# Building an Antibody Interface on a Plant SUMO Protein, One Substitution at a Time

The target is a small ubiquitin-related modifier (SUMO) from the flowering plant group Mesangiospermae.

Target sequence: MSATQEEDKKPGEQGGAHINLKVKGQDGNEVFFRIKRSTQLKKLMNAYCDRQSVDFNSIAFLFDGRRLRAEQTPDELDMEDGDEIDAMLHQTGGGGANGLNLLCI

Starting design, an antibody Fv with a heavy chain (HC) and a light chain (LC), each numbered sequentially: VH: QVQLVQSGSELKKPGASVKVSCKASEYTSKSYLINWVKQAPGQGFEWMGWIKPGSGEITYAQGFTGRFVFSLDTSVSTAYLQISSLKAEDTATYYCANSLRGYMSYWGQGTTVTVSS VL: DVVMTQTPPSLPVNPGEPASISCRSSQSELYSWIKMPVHWYLQKPGQSPQLLIYKTSNRFSGVPDRFSGSGSGTDFTLKISWVEAEDVGVYFCSQFFLGITTFGGGTKLEIK

In silico complex, binder last:
Amino acid sequence: MSATQEEDKKPGEQGGAHINLKVKGQDGNEVFFRIKRSTQLKKLMNAYCDRQSVDFNSIAFLFDGRRLRAEQTPDELDMEDGDEIDAMLHQTGGGGANGLNLLCI
Amino acid sequence: QVQLVQSGSELKKPGASVKVSCKASEYTSKSYLINWVKQAPGQGFEWMGWIKPGSGEITYAQGFTGRFVFSLDTSVSTAYLQISSLKAEDTATYYCANSLRGYMSYWGQGTTVTVSS
Amino acid sequence: DVVMTQTPPSLPVNPGEPASISCRSSQSELYSWIKMPVHWYLQKPGQSPQLLIYKTSNRFSGVPDRFSGSGSGTDFTLKISWVEAEDVGVYFCSQFFLGITTFGGGTKLEIK
């Protein structure tokens, strides 16, 4: 059982409110996570990589076209319940001049 | 509810430098990006890049990686665009705009930089 | 990089009539499975730009409901159900992908 069980929430907490996030892979596979808005996305990222049996550094996570970092929280990104995160293969060490990486097969 | 107030317009000679300021009315823990956008007279928009308050992380658009420098002074909630070695082609109105989820909700009033000999 | 192509570049319209503006994204086939919303701005004469529509179809605060956005994939449309004199200006679409914002070339809306 994935990150959903690890992110139980207490009703009514403002900074600790839970939201449901969907992580969608290039193959169309979807994994749902429920986490607190104050929780670092590292938990979601680790849980996704564990479920997919892939190395953490091999996956890039995108939200609203922006690369997510492990230390960010749903609250600071203004994520809402039902928001989608795109997960794609990421070539470690690659990247353009602007610090963004173009994923390769 | 966020206001971005930019510094006044500037008339400069080629080779000079200019520093445009953009002051935000509110501070937030949200992961805002402060964007800079160039609009030459009678033209559309060229996105120049963004700087992220807090971390200071910067992305420059292609074509704006040389003479253009973004910076922050968080003590006064102000972002800066510095353009060195000004050329006639730098004549434009420069906007700051904040974005959170990929769209620019609030724009400064613009700062017109005119470069003429 | 993504290229945003707007059509038409100029749009003369009689007051009270509808208007429609198209925006096409050159999204790479490699990323075609990712939803990439489009945002719309209006720059009225002598003014700074203002956000009209975000995430393809959401009206920003204070924007009249005669403005609507739609689209998916690479094709997006801004519609004005009836044009008023105050709608004159240049309309721009934009997309944000991989940390980069790309603007369309603009559509100048004019009253005939």

Every structure and every effect on binding described here comes from a structure prediction model; these are presumably reasonable guesses, not measurements.

## 1. LC Tyr31His

LC Tyr31 sits in CDR-L1. Its side chain packs against the target's Met88 and Leu102 and hydrogen-bonds to the backbone of the target's Leu103. Does Tyr31His make the predicted binder–target association less stable?

Yes, the association is predicted to become far less stable, and the current lead stays as it is. The model no longer settles on a trustworthy placement for the complex, so there are no new contacts to read. A likely reason is that histidine's smaller, more polar ring suits the oily Met88 and Leu102 less well than tyrosine's.

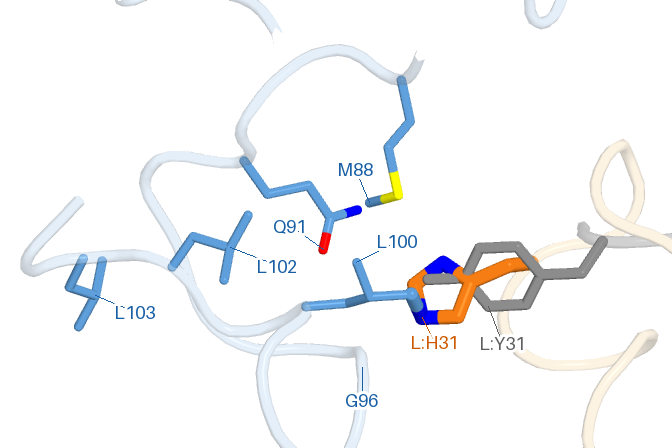
LC Tyr31His near the target's Met88, Leu102 and Leu103, with the old side chain in gray, the new one in orange and the target's residues in blue. Throughout, dashed lines are the polar contacts of just the one model drawn; the description keeps to bonds found in a majority of the models.

## 2. HC Leu100Asn

HC Leu100, in CDR-H3, packs against the target's Asp78. Would Leu100Asn be expected to make this a weaker binder of the target?

Yes, a weaker binder, by the model's estimate. The design falls behind the current lead, which is kept, and the predicted complex is too uncertain to show what Asn100 touches. Asparagine is polar where leucine is greasy, so lost hydrophobic contact is a plausible cause, though the contacts can't confirm it.

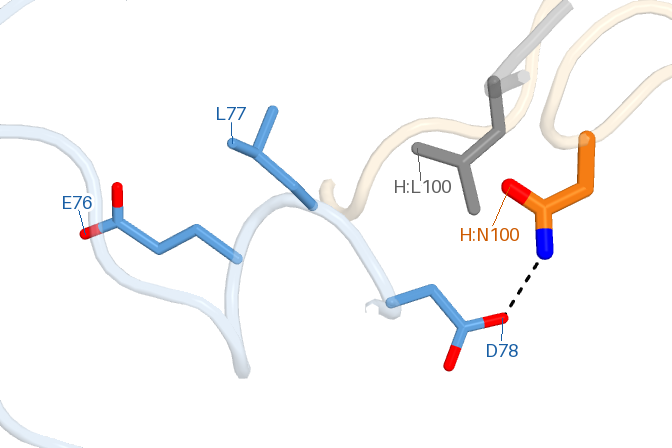
HC Leu100Asn beside the target's Glu76, Leu77 and Asp78.

## 3. LC Phe96Tyr

LC Phe96 belongs to CDR-L3 and lies against the target's Gly65 and Arg66. Phe96Tyr keeps the aromatic ring and adds one hydroxyl group. Evaluate it: is the predicted result a better binder, a worse binder, or an equivalent one?

A worse binder, and by a large predicted margin. The current lead is unchanged. With no reliable arrangement of the two proteins, the fate of Tyr96 is unknown. Since the hydroxyl is the only difference, the inference is that this spot has little tolerance for the extra polar group.

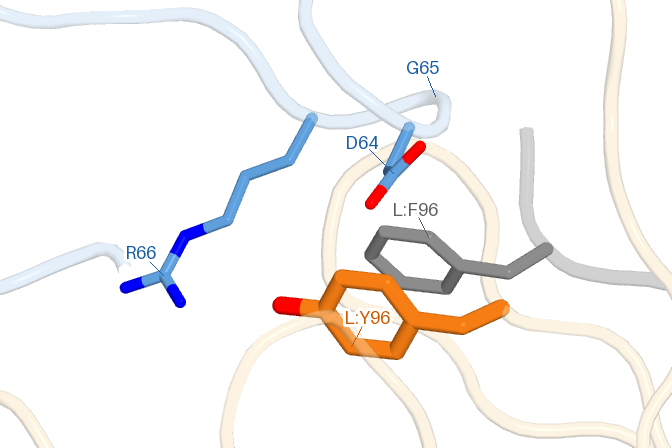
LC Phe96Tyr facing the target's Asp64, Gly65 and Arg66.

## 4. LC Lys35Tyr

LC Lys35, in CDR-L1, forms a salt bridge with the target's Glu84. Does Lys35Tyr make the modelled association less stable?

Yes, much less stable, according to the prediction, and the lead carries on without it. The model can't place this design on the target with any assurance. Tyrosine has no positive charge to pair with Glu84, which probably contributes to the loss.

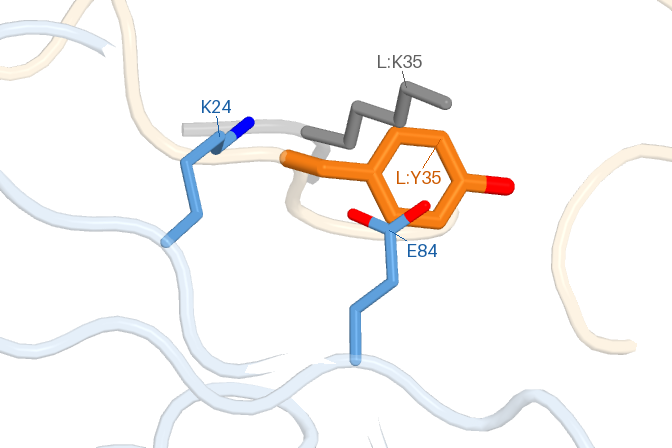
LC Lys35Tyr near the target's Lys24 and Glu84.

## 5. HC Arg101Gln

HC Arg101, in CDR-H3, is among the busiest residues in the starting interface. It packs on the target's Phe63 and Asp64, forms salt bridges with Asp64 and Asp83, and hydrogen-bonds through its side chain to the backbone of Asp78. Does the model expect Arg101Gln to give a weaker binder?

Yes, a far weaker one, so Arg101 stays in the lead. No dependable complex emerges to show what Gln101 might reach. Glutamine can still hydrogen-bond, but it is uncharged, and the likely cost is the pairing with two target aspartates.

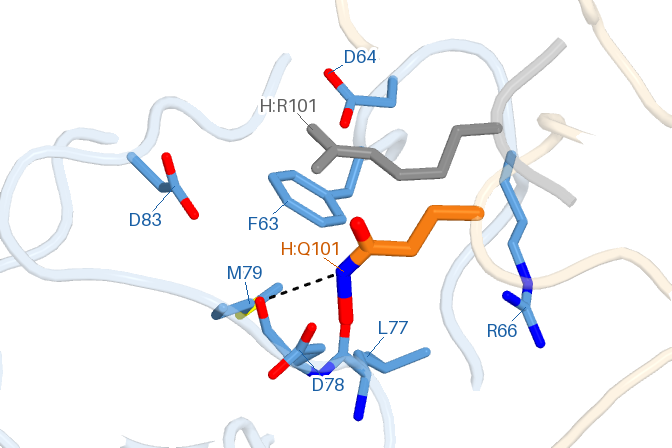
HC Arg101Gln among the target's Phe63, Asp64, Asp78 and Asp83.

## 6. LC Leu98Val

LC Leu98, in CDR-L3, packs on the target's Leu62, while its backbone hydrogen-bonds with the backbone of Gly65. Valine is also hydrophobic, only smaller. Is the Leu98Val design predicted to be better, worse, or equivalent?

Worse, and heavily so, in the model's ranking. The current lead holds. The predicted complex loses its definition, so it is unclear whether either contact survives. Valine's shorter side chain probably fills the space beside Leu62 less well.

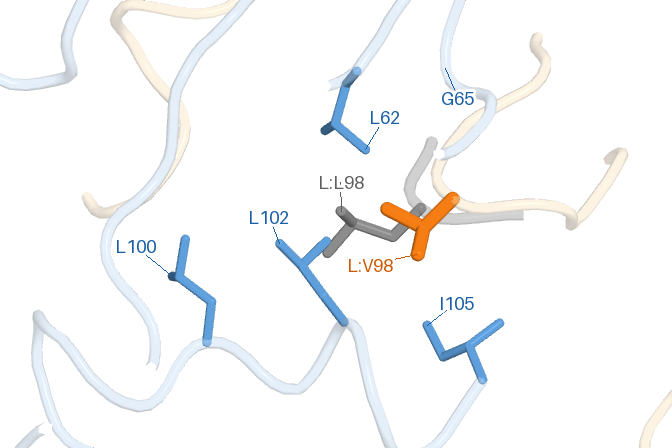
LC Leu98Val close to the target's Leu62 and Gly65.

## 7. LC Pro37Thr

LC Pro37 is in CDR-L1 but has no lasting contact with the target. Does Pro37Thr make the predicted association less stable?

No, the association is predicted to become more stable. The improvement is a plain one, and Pro37Thr is carried forward in the new lead. Thr37 doesn't make a lasting contact with the target either, so the contacts leave the gain unexplained.

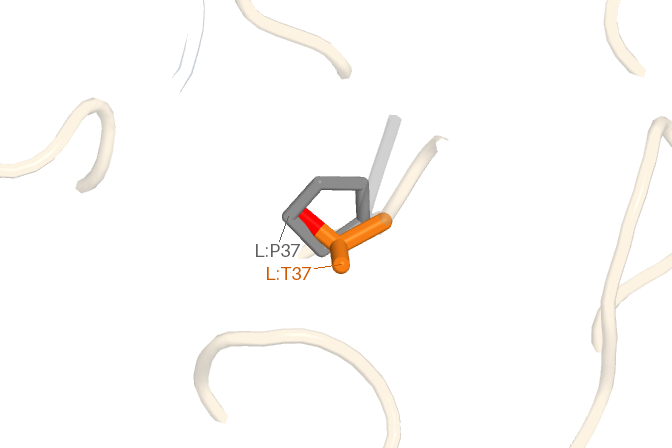
LC Pro37Thr, with no target residue close enough to be drawn.

## 8. LC Phe97Ile

LC Phe97, the middle of three neighboring CDR-L3 residues that meet the target, packs on the target's Leu62. Isoleucine would keep the position hydrophobic but remove the ring. Would Phe97Ile be expected to weaken the binder?

Yes, severely, if the prediction holds. The lead keeps Phe97. The model offers no firm complex for the isoleucine version. The aromatic ring's larger flat surface seems to matter against Leu62, and hydrophobicity alone doesn't appear to replace it.

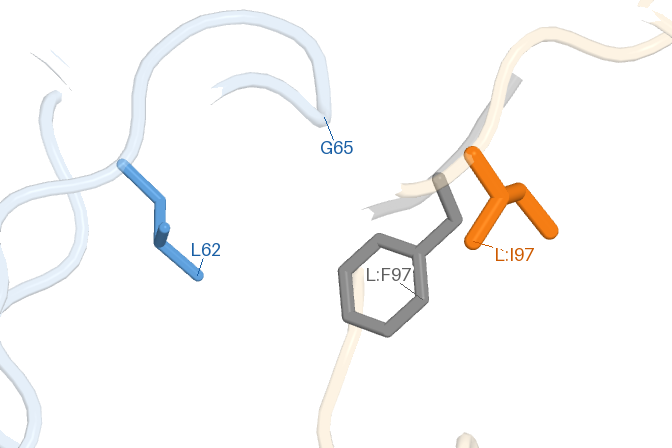
LC Phe97Ile by the target's Leu62 and Gly65.

## 9. HC Leu33Ala

HC Leu33, in CDR-H1, packs on the target's Arg66. Evaluate Leu33Ala: better, worse, or equivalent in predicted binding?

A worse binder, by prediction, and the current lead remains. Ala33 has no stable contact with the target. Elsewhere, the backbone of HC Leu100 gains a hydrogen bond to Arg66, and LC Phe96 now packs on Asp64, but these additions don't rescue the design. Alanine is probably too small to cover Arg66 as leucine does.

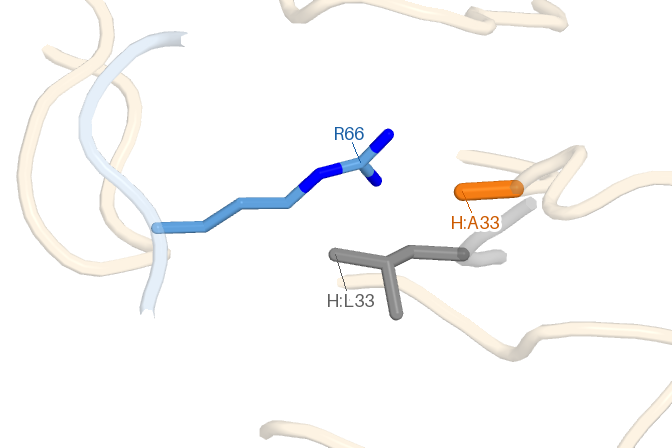
HC Leu33Ala opposite the target's Arg66.

## 10. HC Leu33Tyr

The same HC position can also be made larger. Leu33 still packs on the target's Arg66 in the current lead. Does Leu33Tyr make the association less stable, as the model sees it?

Yes, it is predicted to be less stable, and leucine is retained. Tyr33 makes only slight contact with Arg66. LC Tyr31 gains packing on Leu102 and LC Phe96 on Asp64, but HC Lys30 loses its salt bridge with Asp75, its hydrogen bond to that residue's backbone, and its packing on Glu76. The bulkier tyrosine may fit poorly here and disturb its neighbors.

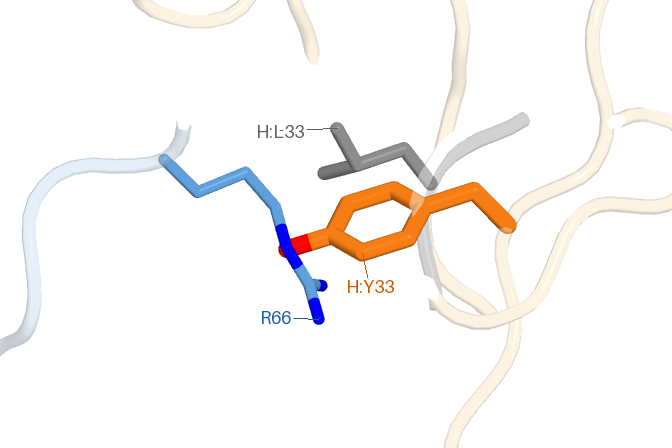
HC Leu33Tyr next to the target's Arg66.

## 11. HC Gly54Ala

HC Gly54 is in CDR-H2 and has no steady contact with the target. Gly54Ala adds a single methyl group. Is this change predicted to make a weaker binder?

Not weaker; stronger, in fact, on the model's reckoning. The gain is plain, and Gly54Ala joins LC Pro37Thr in the new lead. Ala54 itself still doesn't touch the target.

The changes appear in CDR-H1. HC Ser29 now packs on Glu76 and hydrogen-bonds to its backbone, and HC Ser31 hydrogen-bonds to Glu76. In exchange, HC Lys30 gives up its salt bridge with Asp75 and its hydrogen bond to that residue's backbone, and it no longer sits near the like-charged Arg37. This is a trade, and it doesn't clearly account for the improvement.

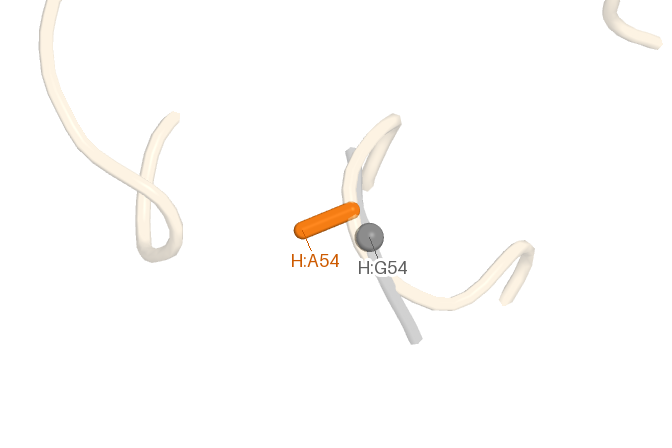
HC Gly54Ala, with no target residue near enough to be drawn.

## 12. HC Leu33Tyr, on the new lead

Leu33Tyr returns, this time in a lead that carries HC Gly54Ala. Leu33 again packs on the target's Arg66. Better binder, worse binder, or equivalent, according to the model?

A far worse binder, so Leu33 stays. Here Tyr33 does engage Arg66, with both packing and a hydrogen bond. However, the whole predicted pose shifts. HC Ser29 loses its contacts with Glu76, and the backbone of HC Ser31 loses its hydrogen bond to Arg66. HC Leu100 packs on Asp78 and LC Phe96 on Asp64, without making up the difference. As before, tyrosine's bulk is the probable problem, even when its own contacts look good.

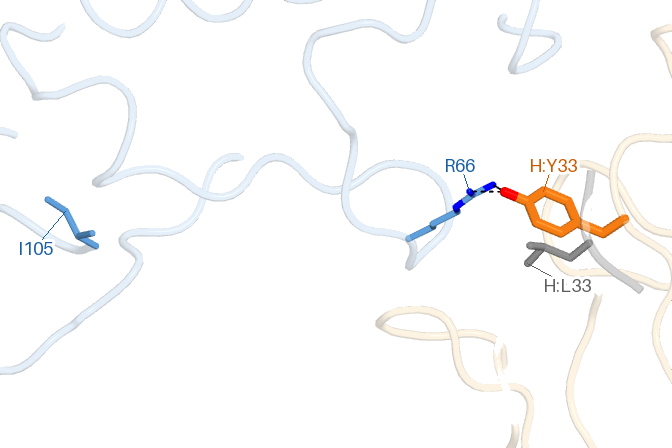
HC Leu33Tyr in the later lead, near the target's Arg66 and Ile105.

## 13. LC Gly99Asp

LC Gly99 sits in CDR-L3, just after the three contact residues 96 to 98, and only grazes the target's Gly65. Does Gly99Asp make the predicted association less stable?

No, it is predicted to become far more stable. Gly99Asp is carried forward with LC Pro37Thr and HC Gly54Ala. The backbone of Asp99 hydrogen-bonds with the backbone of Gly65, while its side chain hydrogen-bonds to the backbone of Arg67 and packs on that residue. HC Lys30 also regains its salt bridge with Asp75, while the HC Ser29 contacts with Glu76 disappear again. A negative charge plausibly suits a surface that displays Arg66 and Arg67.

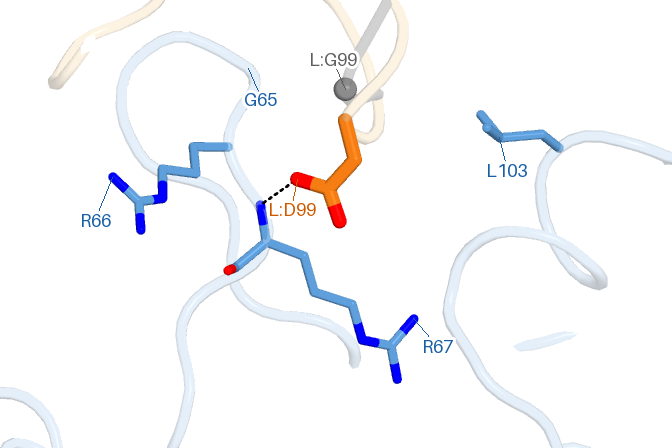
LC Gly99Asp with the target's Gly65, Arg66 and Arg67.

## 14. LC Ile100Ser

LC Ile100 follows Asp99 in CDR-L3 but makes no lasting contact with the target. Might Ile100Ser be predicted to weaken the binder?

Not weaker, just equivalent, as far as the model can tell. The lead keeps Ile100. Ser100 doesn't contact the target steadily either, which fits with so large a change in polarity having so little predicted effect.

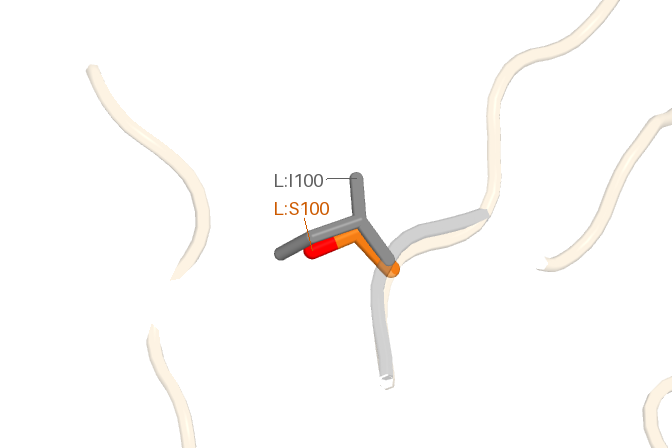
LC Ile100Ser, with the old binder laid onto the new pose and no target residue close enough to be drawn.

## 15. LC Tyr31Phe

LC Tyr31 comes up once more. In the current lead it packs on the target's Met88. Phe31 would keep the ring and drop the hydroxyl. Is Tyr31Phe predicted to be better, worse, or equivalent?

Equivalent, by prediction, so the lead is unchanged and keeps tyrosine. Phe31 packs on Met88, Leu102 and Leu103. The hydroxyl seems dispensable here, whereas the aromatic ring suits this hydrophobic patch.

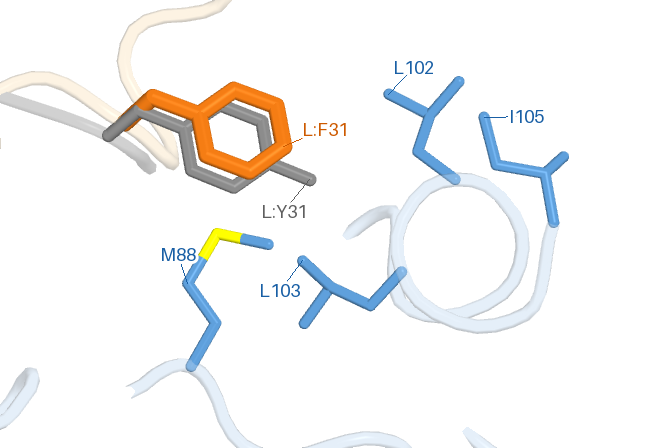
LC Tyr31Phe against the target's Met88, Leu102 and Leu103.

## The final design

The best design overall carries LC Pro37Thr, HC Gly54Ala and LC Gly99Asp. It is predicted to bind far more strongly than the starting design, and the model is confident of its interface.

Final design: VH: QVQLVQSGSELKKPGASVKVSCKASEYTSKSYLINWVKQAPGQGFEWMGWIKPASGEITYAQGFTGRFVFSLDTSVSTAYLQISSLKAEDTATYYCANSLRGYMSYWGQGTTVTVSS VL: DVVMTQTPPSLPVNPGEPASISCRSSQSELYSWIKMTVHWYLQKPGQSPQLLIYKTSNRFSGVPDRFSGSGSGTDFTLKISWVEAEDVGVYFCSQFFLDITTFGGGTKLEIK

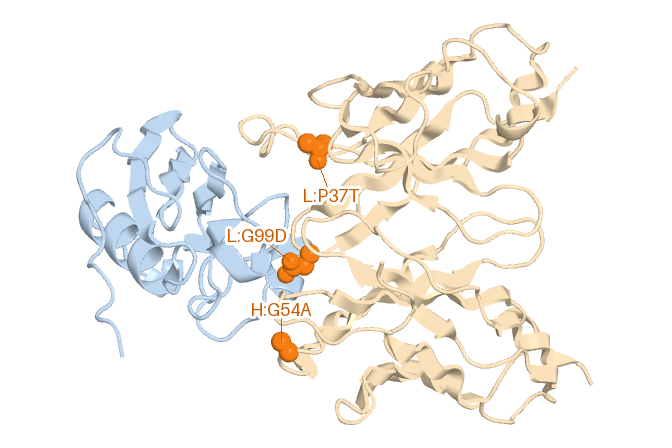
The whole final complex, with the target in pale blue, the binder in pale orange, and the side chains that differ from the start as orange spheres.

## What this target wants from a binder

The predictions favor a tightly fitted hydrophobic stretch in CDR-L3. Phe96 and Phe97 should stay phenylalanine and Leu98 should stay leucine, since even a single added hydroxyl or a slightly smaller side chain is predicted to be very costly. LC position 31 wants an aromatic ring against Met88: phenylalanine does as well as tyrosine, but histidine does not.

Charge should complement the target's. HC Arg101 answers Asp64 and Asp83, and losing its charge is predicted to hurt badly. LC Asp99 meets the arginine-bearing side of the surface and brings the largest predicted gain. LC Lys35 is less certain: tyrosine fares far worse there, yet the Glu84 salt bridge is not among the final design's main contacts.

On the heavy chain, position 33 favors leucine over both the smaller alanine and the bulkier tyrosine, and position 100 favors leucine over asparagine. HC Lys30 and Ser29 trade contacts as the lead changes, but neither was substituted, so their individual worth stays open.

Positions away from the target can matter too. LC Pro37Thr and HC Gly54Ala both help in the predictions without touching it, for reasons the contacts don't reveal, while LC Ile100 can become serine with little effect. The main things to avoid are trimming or adding polarity to the CDR-L3 contact residues, neutralizing Arg101, and crowding Arg66 from HC position 33.